Biochemist: The target is a DUF370 domain-containing protein from Bacillota: MFLHLGGDVSVSTKELIAILDMSLTARSGATGEYLKAIREDGLVKDVSGGSPKSIVITDGHVYLSAISPLTLKRRAECGGLPPEGMPEEEV

The starting minibinder is: NYEKEVKKIAEEFVERLLENIENGNEGVFFEFYDDDGNGKPYAYFSLNRRPERLREALKKFLAELEEEEEEELTIADIIIALALYLKAALQ

Structure prediction before any mutation:
Amino acid sequence: MFLHLGGDVSVSTKELIAILDMSLTARSGATGEYLKAIREDGLVKDVSGGSPKSIVITDGHVYLSAISPLTLKRRAECGGLPPEGMPEEEV
Amino acid sequence: NYEKEVKKIAEEFVERLLENIENGNEGVFFEFYDDDGNGKPYAYFSLNRRPERLREALKKFLAELEEEEEEELTIADIIIALALYLKAALQ
Repeated sequence: MFLHLGGDVSVSTKELIAILDMSLTARSGATGEYLKAIREDGLVKDVSGGSPKSIVITDGHVYLSAISPLTLKRRAECGGLPPEGMPEEEV
Repeated sequence: NYEKEVKKIAEEFVERLLENIENGNEGVFFEFYDDDGNGKPYAYFSLNRRPERLREALKKFLAELEEEEEEELTIADIIIALALYLKAALQ
């Protein structure tokens, strides 16, 4: 099962650990410092086009996605497909 | 002391996550909120892992959290710490 994160990038839901709101970087200096450190190590894939809403923690890379945490969570629950008729916070 | 209250809230969150795993909850995600008045979750943690490994990792995280003496922890700090801990422990 795969979850689309944007930019033609998908991750296996079996490798998914957490989906975090990007606003955590404003609420936690530790979050910001972590992202800075792993970005310098090449472990972050920004697939948001520079406007991230979500930090996606996986077994491998950490992804920055323009898709909201709620939308990603609901897609993962529905096998990666957007639920019909539900609110969406795409880009 | 607000820092002691934050740690207690985080411990209760981890314990509730453990309870969901032990009860065989088939949900894909567990929601974590920061108290900002919106009721919107700031994190979703995947339950789509082998339950025995996830349980052991969470118990170890809880034990370390209970021994933590950091005075400036926030809920957001603990959210990222949990996500990173699981990333390391579930490899």

Where do they meet?

Structural biologist: Every structure and binding change here is a computational prediction rather than an observation. The binder's second strand pairs with the target's strand from I17 to D21. Its third helix lies against target L24, S28, T31 and Y34, while its first strand reaches the target helix carrying K73.

Biochemist: The first step is E12→R, in the binder's first helix, where E12 has no steady target contact. True or false: it boosts predicted affinity.

Structural biologist: False; it stays level. The arginine finds no partner either, so the charge reversal probably happens too far away to matter. The starting design remains the baseline.

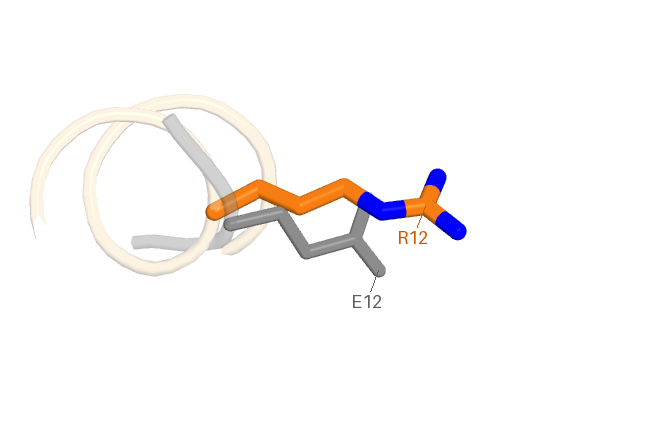
E12→R has no target residue near enough to draw; close-ups show the old side chain in gray, the new in orange and target residues in blue. The close-ups each come from a single predicted structure, whose polar contacts are dashed; the text follows the consensus of the predictions, so the two can differ.

Biochemist: Binder D36, in a loop, forms a salt bridge with target R27. Is binding enhanced by D36→S?

Structural biologist: No, it is predicted to be essentially unaltered. Serine gives up the bridge, which may be dispensable because binder D34 also pairs with R27.

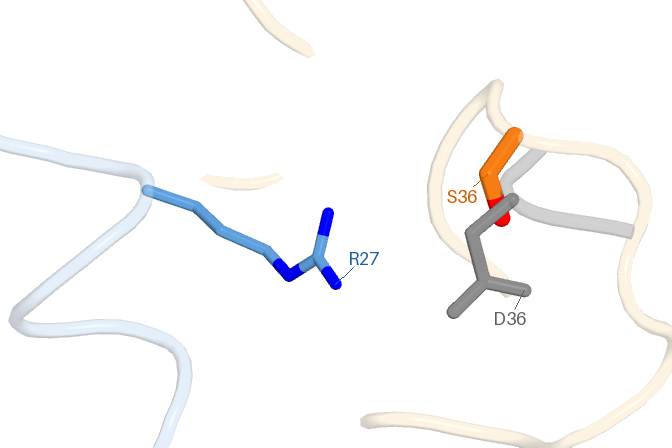
D36→S is shown with target R27.

Biochemist: Binder T74, another loop residue, only grazes R27. Does T74→D weaken or strengthen the grip?

Structural biologist: Neither, the modelled grip is essentially unchanged. Aspartate does form a salt bridge with R27, but an arginine that already has acidic partners may gain little from another.

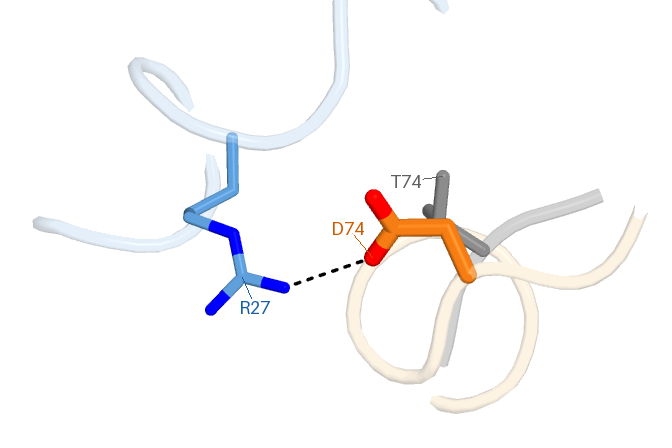
T74→D is shown with target R27.

Biochemist: V28, on the binder's first strand, rests against target E77. Suppose V28→L were present. Would the binder be poorer?

Structural biologist: No, it is predicted to be about as good as before. Leucine makes no steady contact. The E77 contact also vanishes in all the earlier steps, which suggests it is marginal.

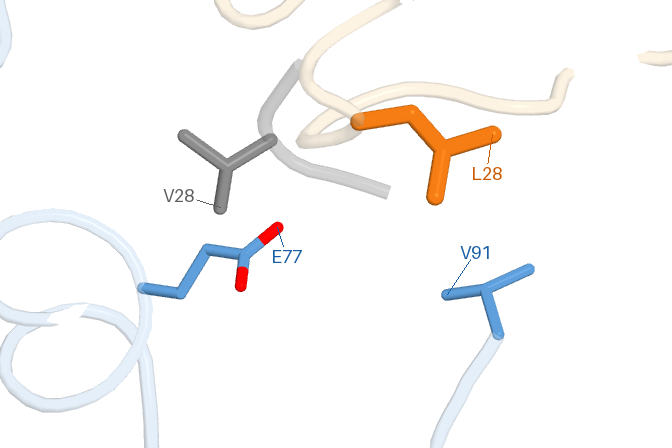
V28→L is shown with target E77 and V91.

Biochemist: Y44, on the binder's second strand, has a backbone hydrogen bond with target I19 and packs against P69, L70 and K73. Does Y44→I strengthen binding?

Structural biologist: No, computed binding stays about the same. Isoleucine loses L70 but keeps P69, K73 and the backbone bond. Being hydrophobic and branched at the beta carbon, it suits a strand and can apparently stand in for the ring.

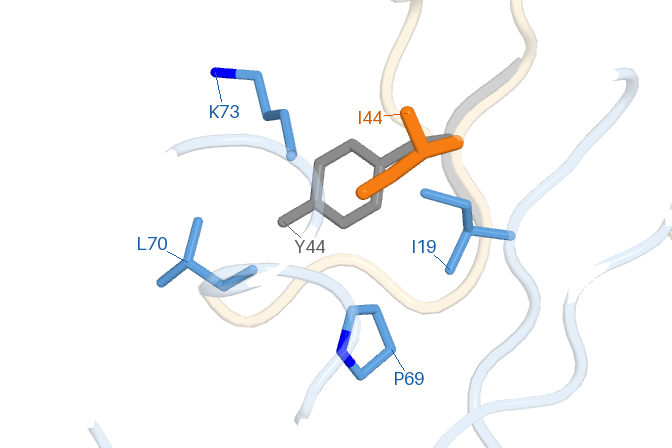
Y44→I is shown with target I19, P69, L70 and K73.

Biochemist: K87, in the binder's third helix, lies against target I17 and I57 and hydrogen-bonds to the backbone of T58, D59 and G60. After K87→R, does binding go down?

Structural biologist: No, it stays level in the prediction. Arginine keeps most of those contacts, drops the D59 bond and adds packing against target L43 and T58. Both side chains offer a greasy stem with a positive tip for backbone carbonyls, so they probably do the same job.

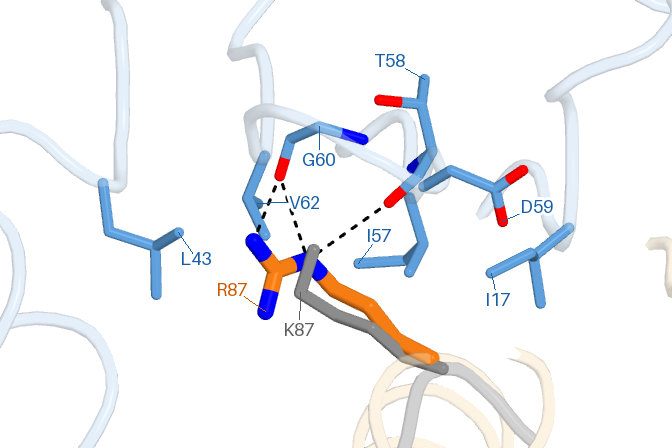
K87→R is shown with target residues including I17, I57, T58, D59 and G60.

Biochemist: Binder A76, early in that helix, touches target R27 and S28. True or false: A76→P boosts affinity.

Structural biologist: False; predicted affinity holds steady. Proline keeps both contacts and adds target L24. It is probably tolerated because a helix's first turn does not need the backbone NH that proline lacks.

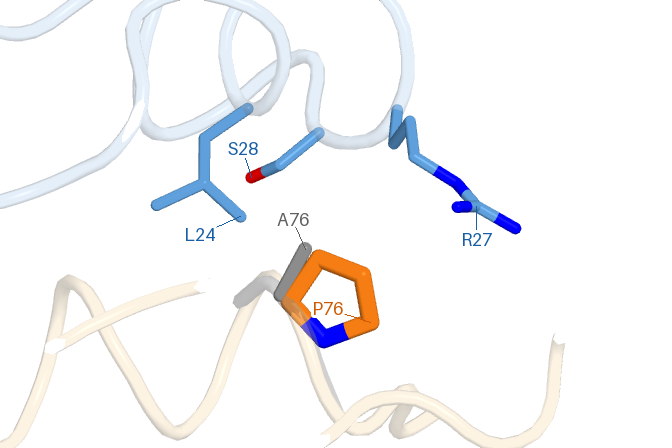
A76→P is shown with target L24, R27 and S28.

Biochemist: The baseline still has Y44, bonded to target I19 and lying against P69, L70 and K73. Is binding enhanced by Y44→K?

Structural biologist: No, the prediction has it diminished. Lysine keeps the backbone bond and touches target L16, but loses P69, L70 and K73. A positive charge is likely unwelcome on a largely hydrophobic patch next to the target's own lysine.

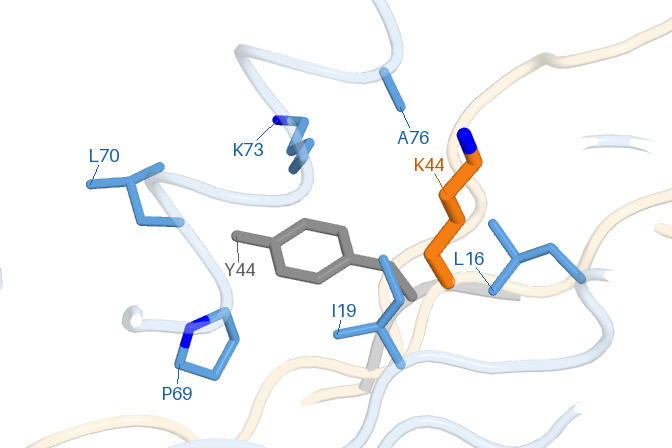
Y44→K is shown with target residues including L16, I19, P69, L70 and K73.

Biochemist: Binder A83, in the third helix, makes only glancing contact with target I17, A18, L20 and I57. Does A83→D weaken or strengthen the grip?

Structural biologist: It weakens the predicted grip greatly, and no reliable bound arrangement emerges. The likely cause is a carboxylate forced among hydrophobic side chains, where it would shed water with no positive partner to compensate.

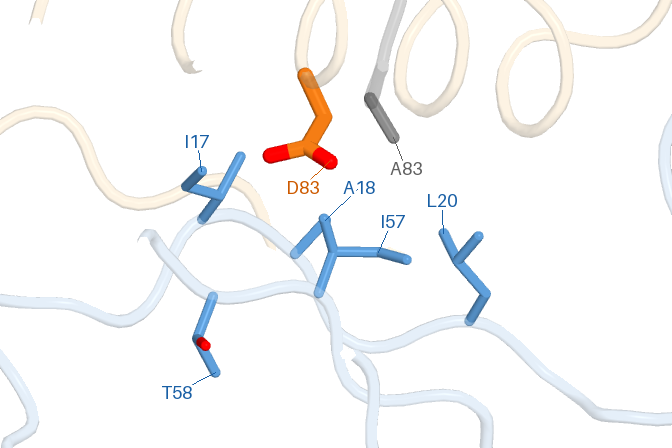
A83→D, laid onto the earlier design's pose, is shown with target I17, A18, L20, I57 and T58.

Biochemist: Binder I80, a turn earlier, contacts target T31. Suppose I80→F were present. Would the binder be poorer?

Structural biologist: No, it is modelled as about equally good. The ring keeps T31 and reaches target L20, Y34, L35 and I55, while binder A76 loses R27 and S28. There seems to be room for a larger hydrophobic group, though filling it brings no net gain.

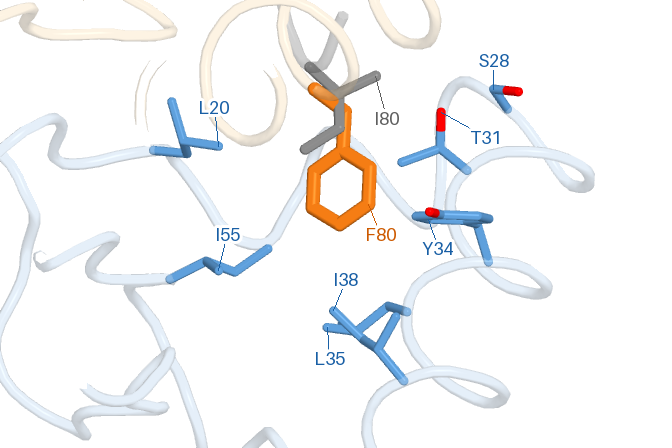
I80→F is shown with target residues including L20, T31, Y34, L35 and I55.

Biochemist: Binder A43, on the second strand, just brushes target I19 and L20. Does A43→K strengthen binding?

Structural biologist: No, predicted binding gets weaker. Lysine packs against L20, while binder F29 loses target L16 and I19. A long, charged side chain probably fits badly in these nonpolar surroundings and disturbs its neighbours.

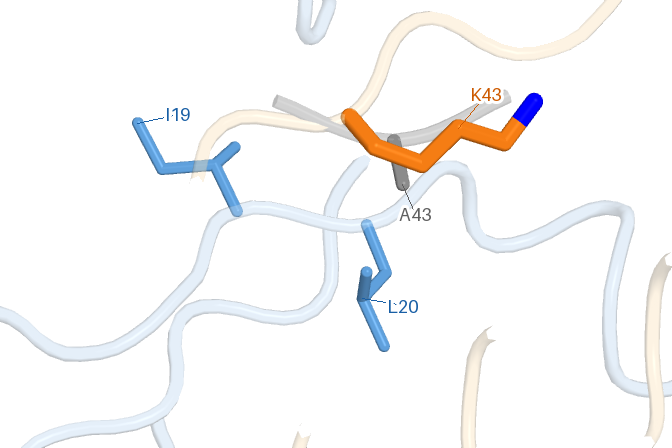
A43→K is shown with target I19 and L20.

Biochemist: Next door, binder Y42 pairs its backbone with target D21, lies against D21, L24 and R27, and hydrogen-bonds to R27. After Y42→W, does binding go down?

Structural biologist: No, computed binding stays level. Tryptophan keeps the backbone pairing and the packing on L24 and R27, but loses the D21 packing and the R27 hydrogen bond. That bond appears to be dispensable.

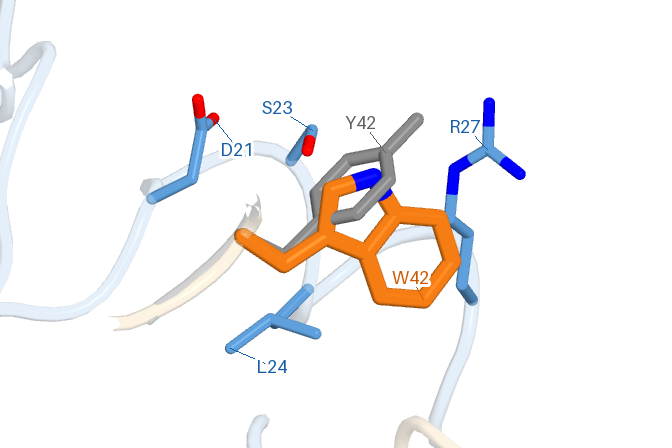
Y42→W is shown with target D21, S23, L24 and R27.

Biochemist: Back to binder Y44, with its backbone bond to target I19 and its ring against P69, L70 and K73. True or false: Y44→P boosts affinity.

Structural biologist: False; predicted affinity falls sharply, and the complex has no dependable pose. Proline cannot donate a backbone hydrogen bond and fits poorly within a strand, so it probably breaks the pairing with the target.

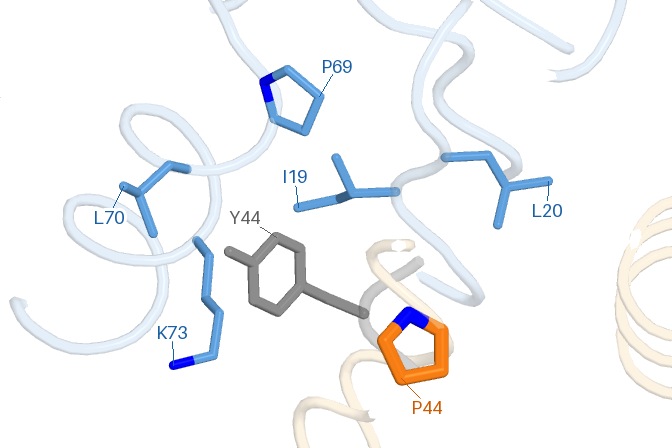
Y44→P is shown with target I19, L20, P69, L70 and K73.

Biochemist: Binder L86, in the third helix, is only lightly in touch with target I17. Is binding enhanced by L86→Y?

Structural biologist: No, it is essentially unaltered in the model. Tyrosine also just skims I17, so the extra bulk presumably adds little to the interface.

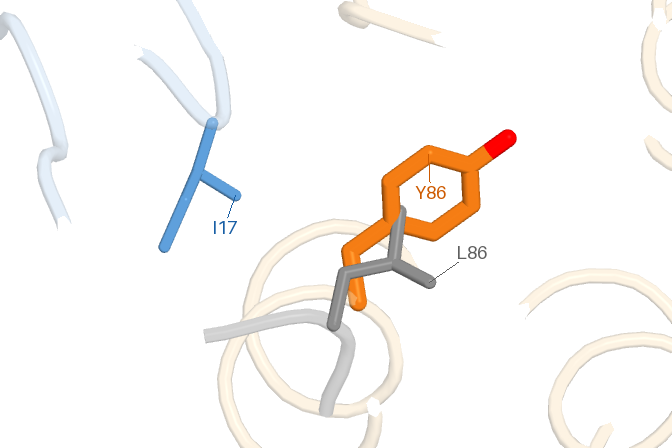
L86→Y is shown with target I17.

Biochemist: E31, on the binder's first strand, forms a salt bridge with target K73. Does E31→K weaken or strengthen the grip?

Structural biologist: Neither, the predicted grip is about the same, although the pose shifts. The bridge is gone, and K31 makes backbone hydrogen bonds with E89 and V91 in the target's acidic tail, while binder R16 pairs with E89. These contacts may offset the loss, but the changed pose makes that uncertain.

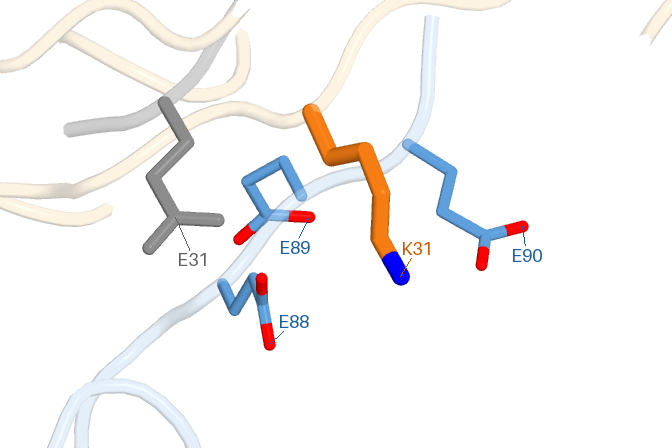
E31→K, with the old binder laid onto the new pose, is shown with target E88, E89 and E90.

Biochemist: Binder Y42 still pairs with target D21, leans on D21, L24 and R27, and hydrogen-bonds to R27. Suppose Y42→V were present. Would the binder be poorer?

Structural biologist: No, it is predicted to be a better one, and this becomes the baseline. Valine keeps the D21 backbone bond and the L24 packing but lets go of R27. Elsewhere, binder F45 gains target L20, and binder T74 bonds to the backbone of R27. Since tryptophan changes little, a compact, strand-favoring residue may seat the paired strands better than either ring.

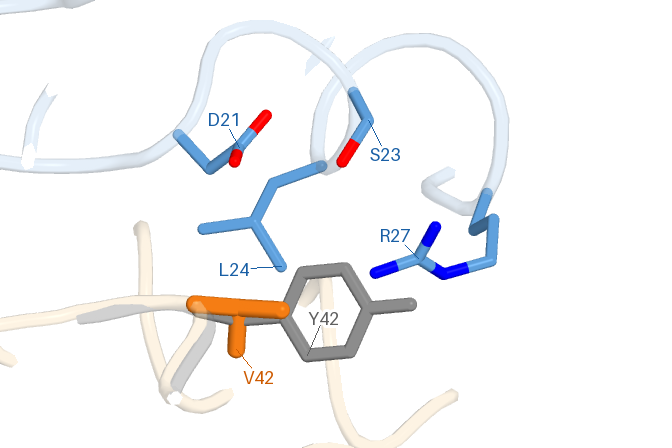
Y42→V is shown with target D21, S23, L24 and R27.

Biochemist: With V42 in place, consider binder I9, in the first helix, which has no steady target contact. Does I9→T strengthen binding?

Structural biologist: No, predicted binding stays about the same. Threonine is also out of the target's reach, which probably explains it. The baseline keeps I9.

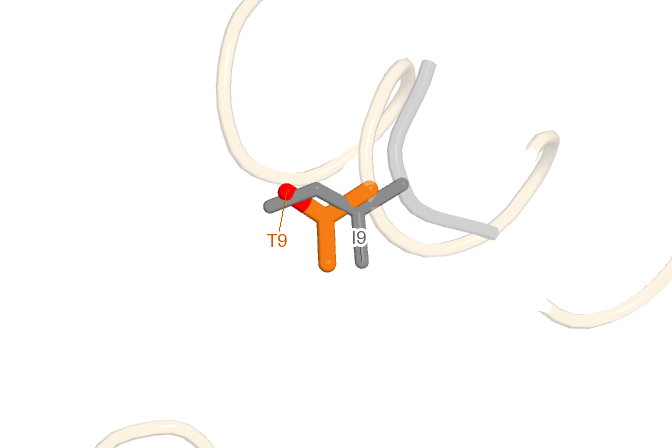
I9→T is shown, with no target residue near enough to draw.

Biochemist: Binder K40, on the second strand, also lacks a steady target contact. After K40→I, does binding go down?

Structural biologist: No, predicted binding goes up instead, and I40 joins V42 in the baseline. Isoleucine makes no steady contact itself. Binder F32 now packs against target L24 and R27, and binder F29 trades target L16, I19 and A76 for L70. The effect looks indirect, perhaps through a steadier strand, but the contacts do not settle the cause.

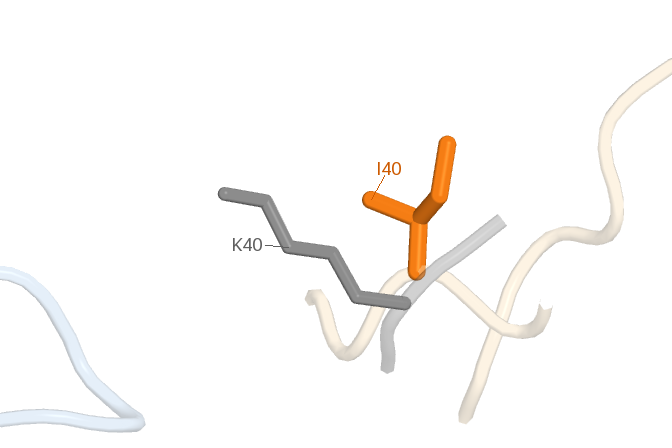
K40→I is shown, with no target residue near enough to draw.

Biochemist: In this baseline, binder Y44 lies against target L16, I19 and K73 and keeps its backbone bond with I19. True or false: Y44→L boosts affinity.

Structural biologist: False; predicted affinity goes down, so the tyrosine stays. Leucine touches only target A18, and the backbone bonds from binder 44 to I19 and binder 42 to D21 both disappear. Hydrophobicity alone seems insufficient. Leucine favors strands less than tyrosine or isoleucine does, although the isoleucine result comes from an earlier baseline.

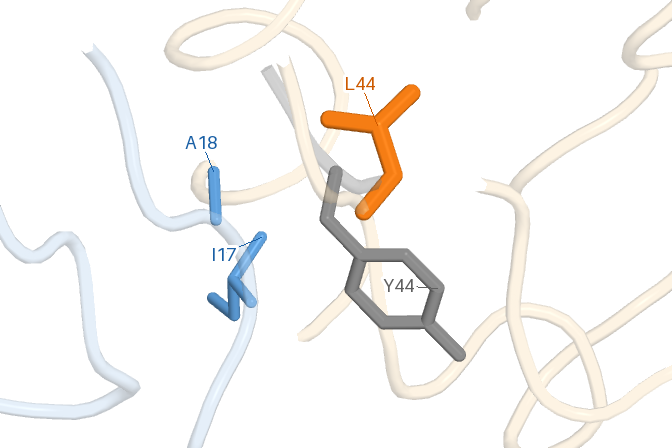
Y44→L, with the old binder laid onto the new pose, is shown with target I17 and A18.

Biochemist: Which design comes out best overall?

Structural biologist: The one carrying K40→I + Y42→V. It is predicted to bind far better than the start, and its modelled interface is confident. Its sequence is: NYEKEVKKIAEEFVERLLENIENGNEGVFFEFYDDDGNGIPVAYFSLNRRPERLREALKKFLAELEEEEEEELTIADIIIALALYLKAALQ

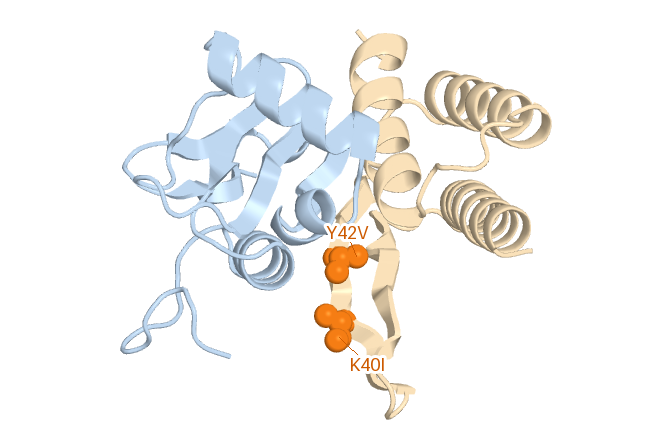
The whole final complex has the target in pale blue, the binder in pale orange and the changed side chains, I40 and V42, as orange spheres.

Biochemist: So what does this target want from a binder?

Structural biologist: The predictions favor an intact partner strand, with binder V42, Y44 and S46 bonding to the backbone of target D21, I19 and I17. Valine beats the aromatics at 42, and isoleucine beats lysine at 40. Position 44 suits a strand-favoring hydrophobic residue, tyrosine or, on the starting design, isoleucine. Nearby, binder F29 covers target L70 and K73, and binder F32 covers L24 and R27.

On the third helix, they favor hydrophobic side chains at 80 and 84 against target L20, Y34 and L35, with alanine retained at 83. Lysine or arginine at 87 reaches the target backbone around T58 to G60. The best design also has binder D77 hydrogen-bonding to target G29 through T31, and binder R49 paired with target D59.

They argue against charge at binder positions 43, 44 and 83, and against proline or leucine at 44. Extra bulk at 80 or 86, or another salt bridge to target R27, brings no predicted gain.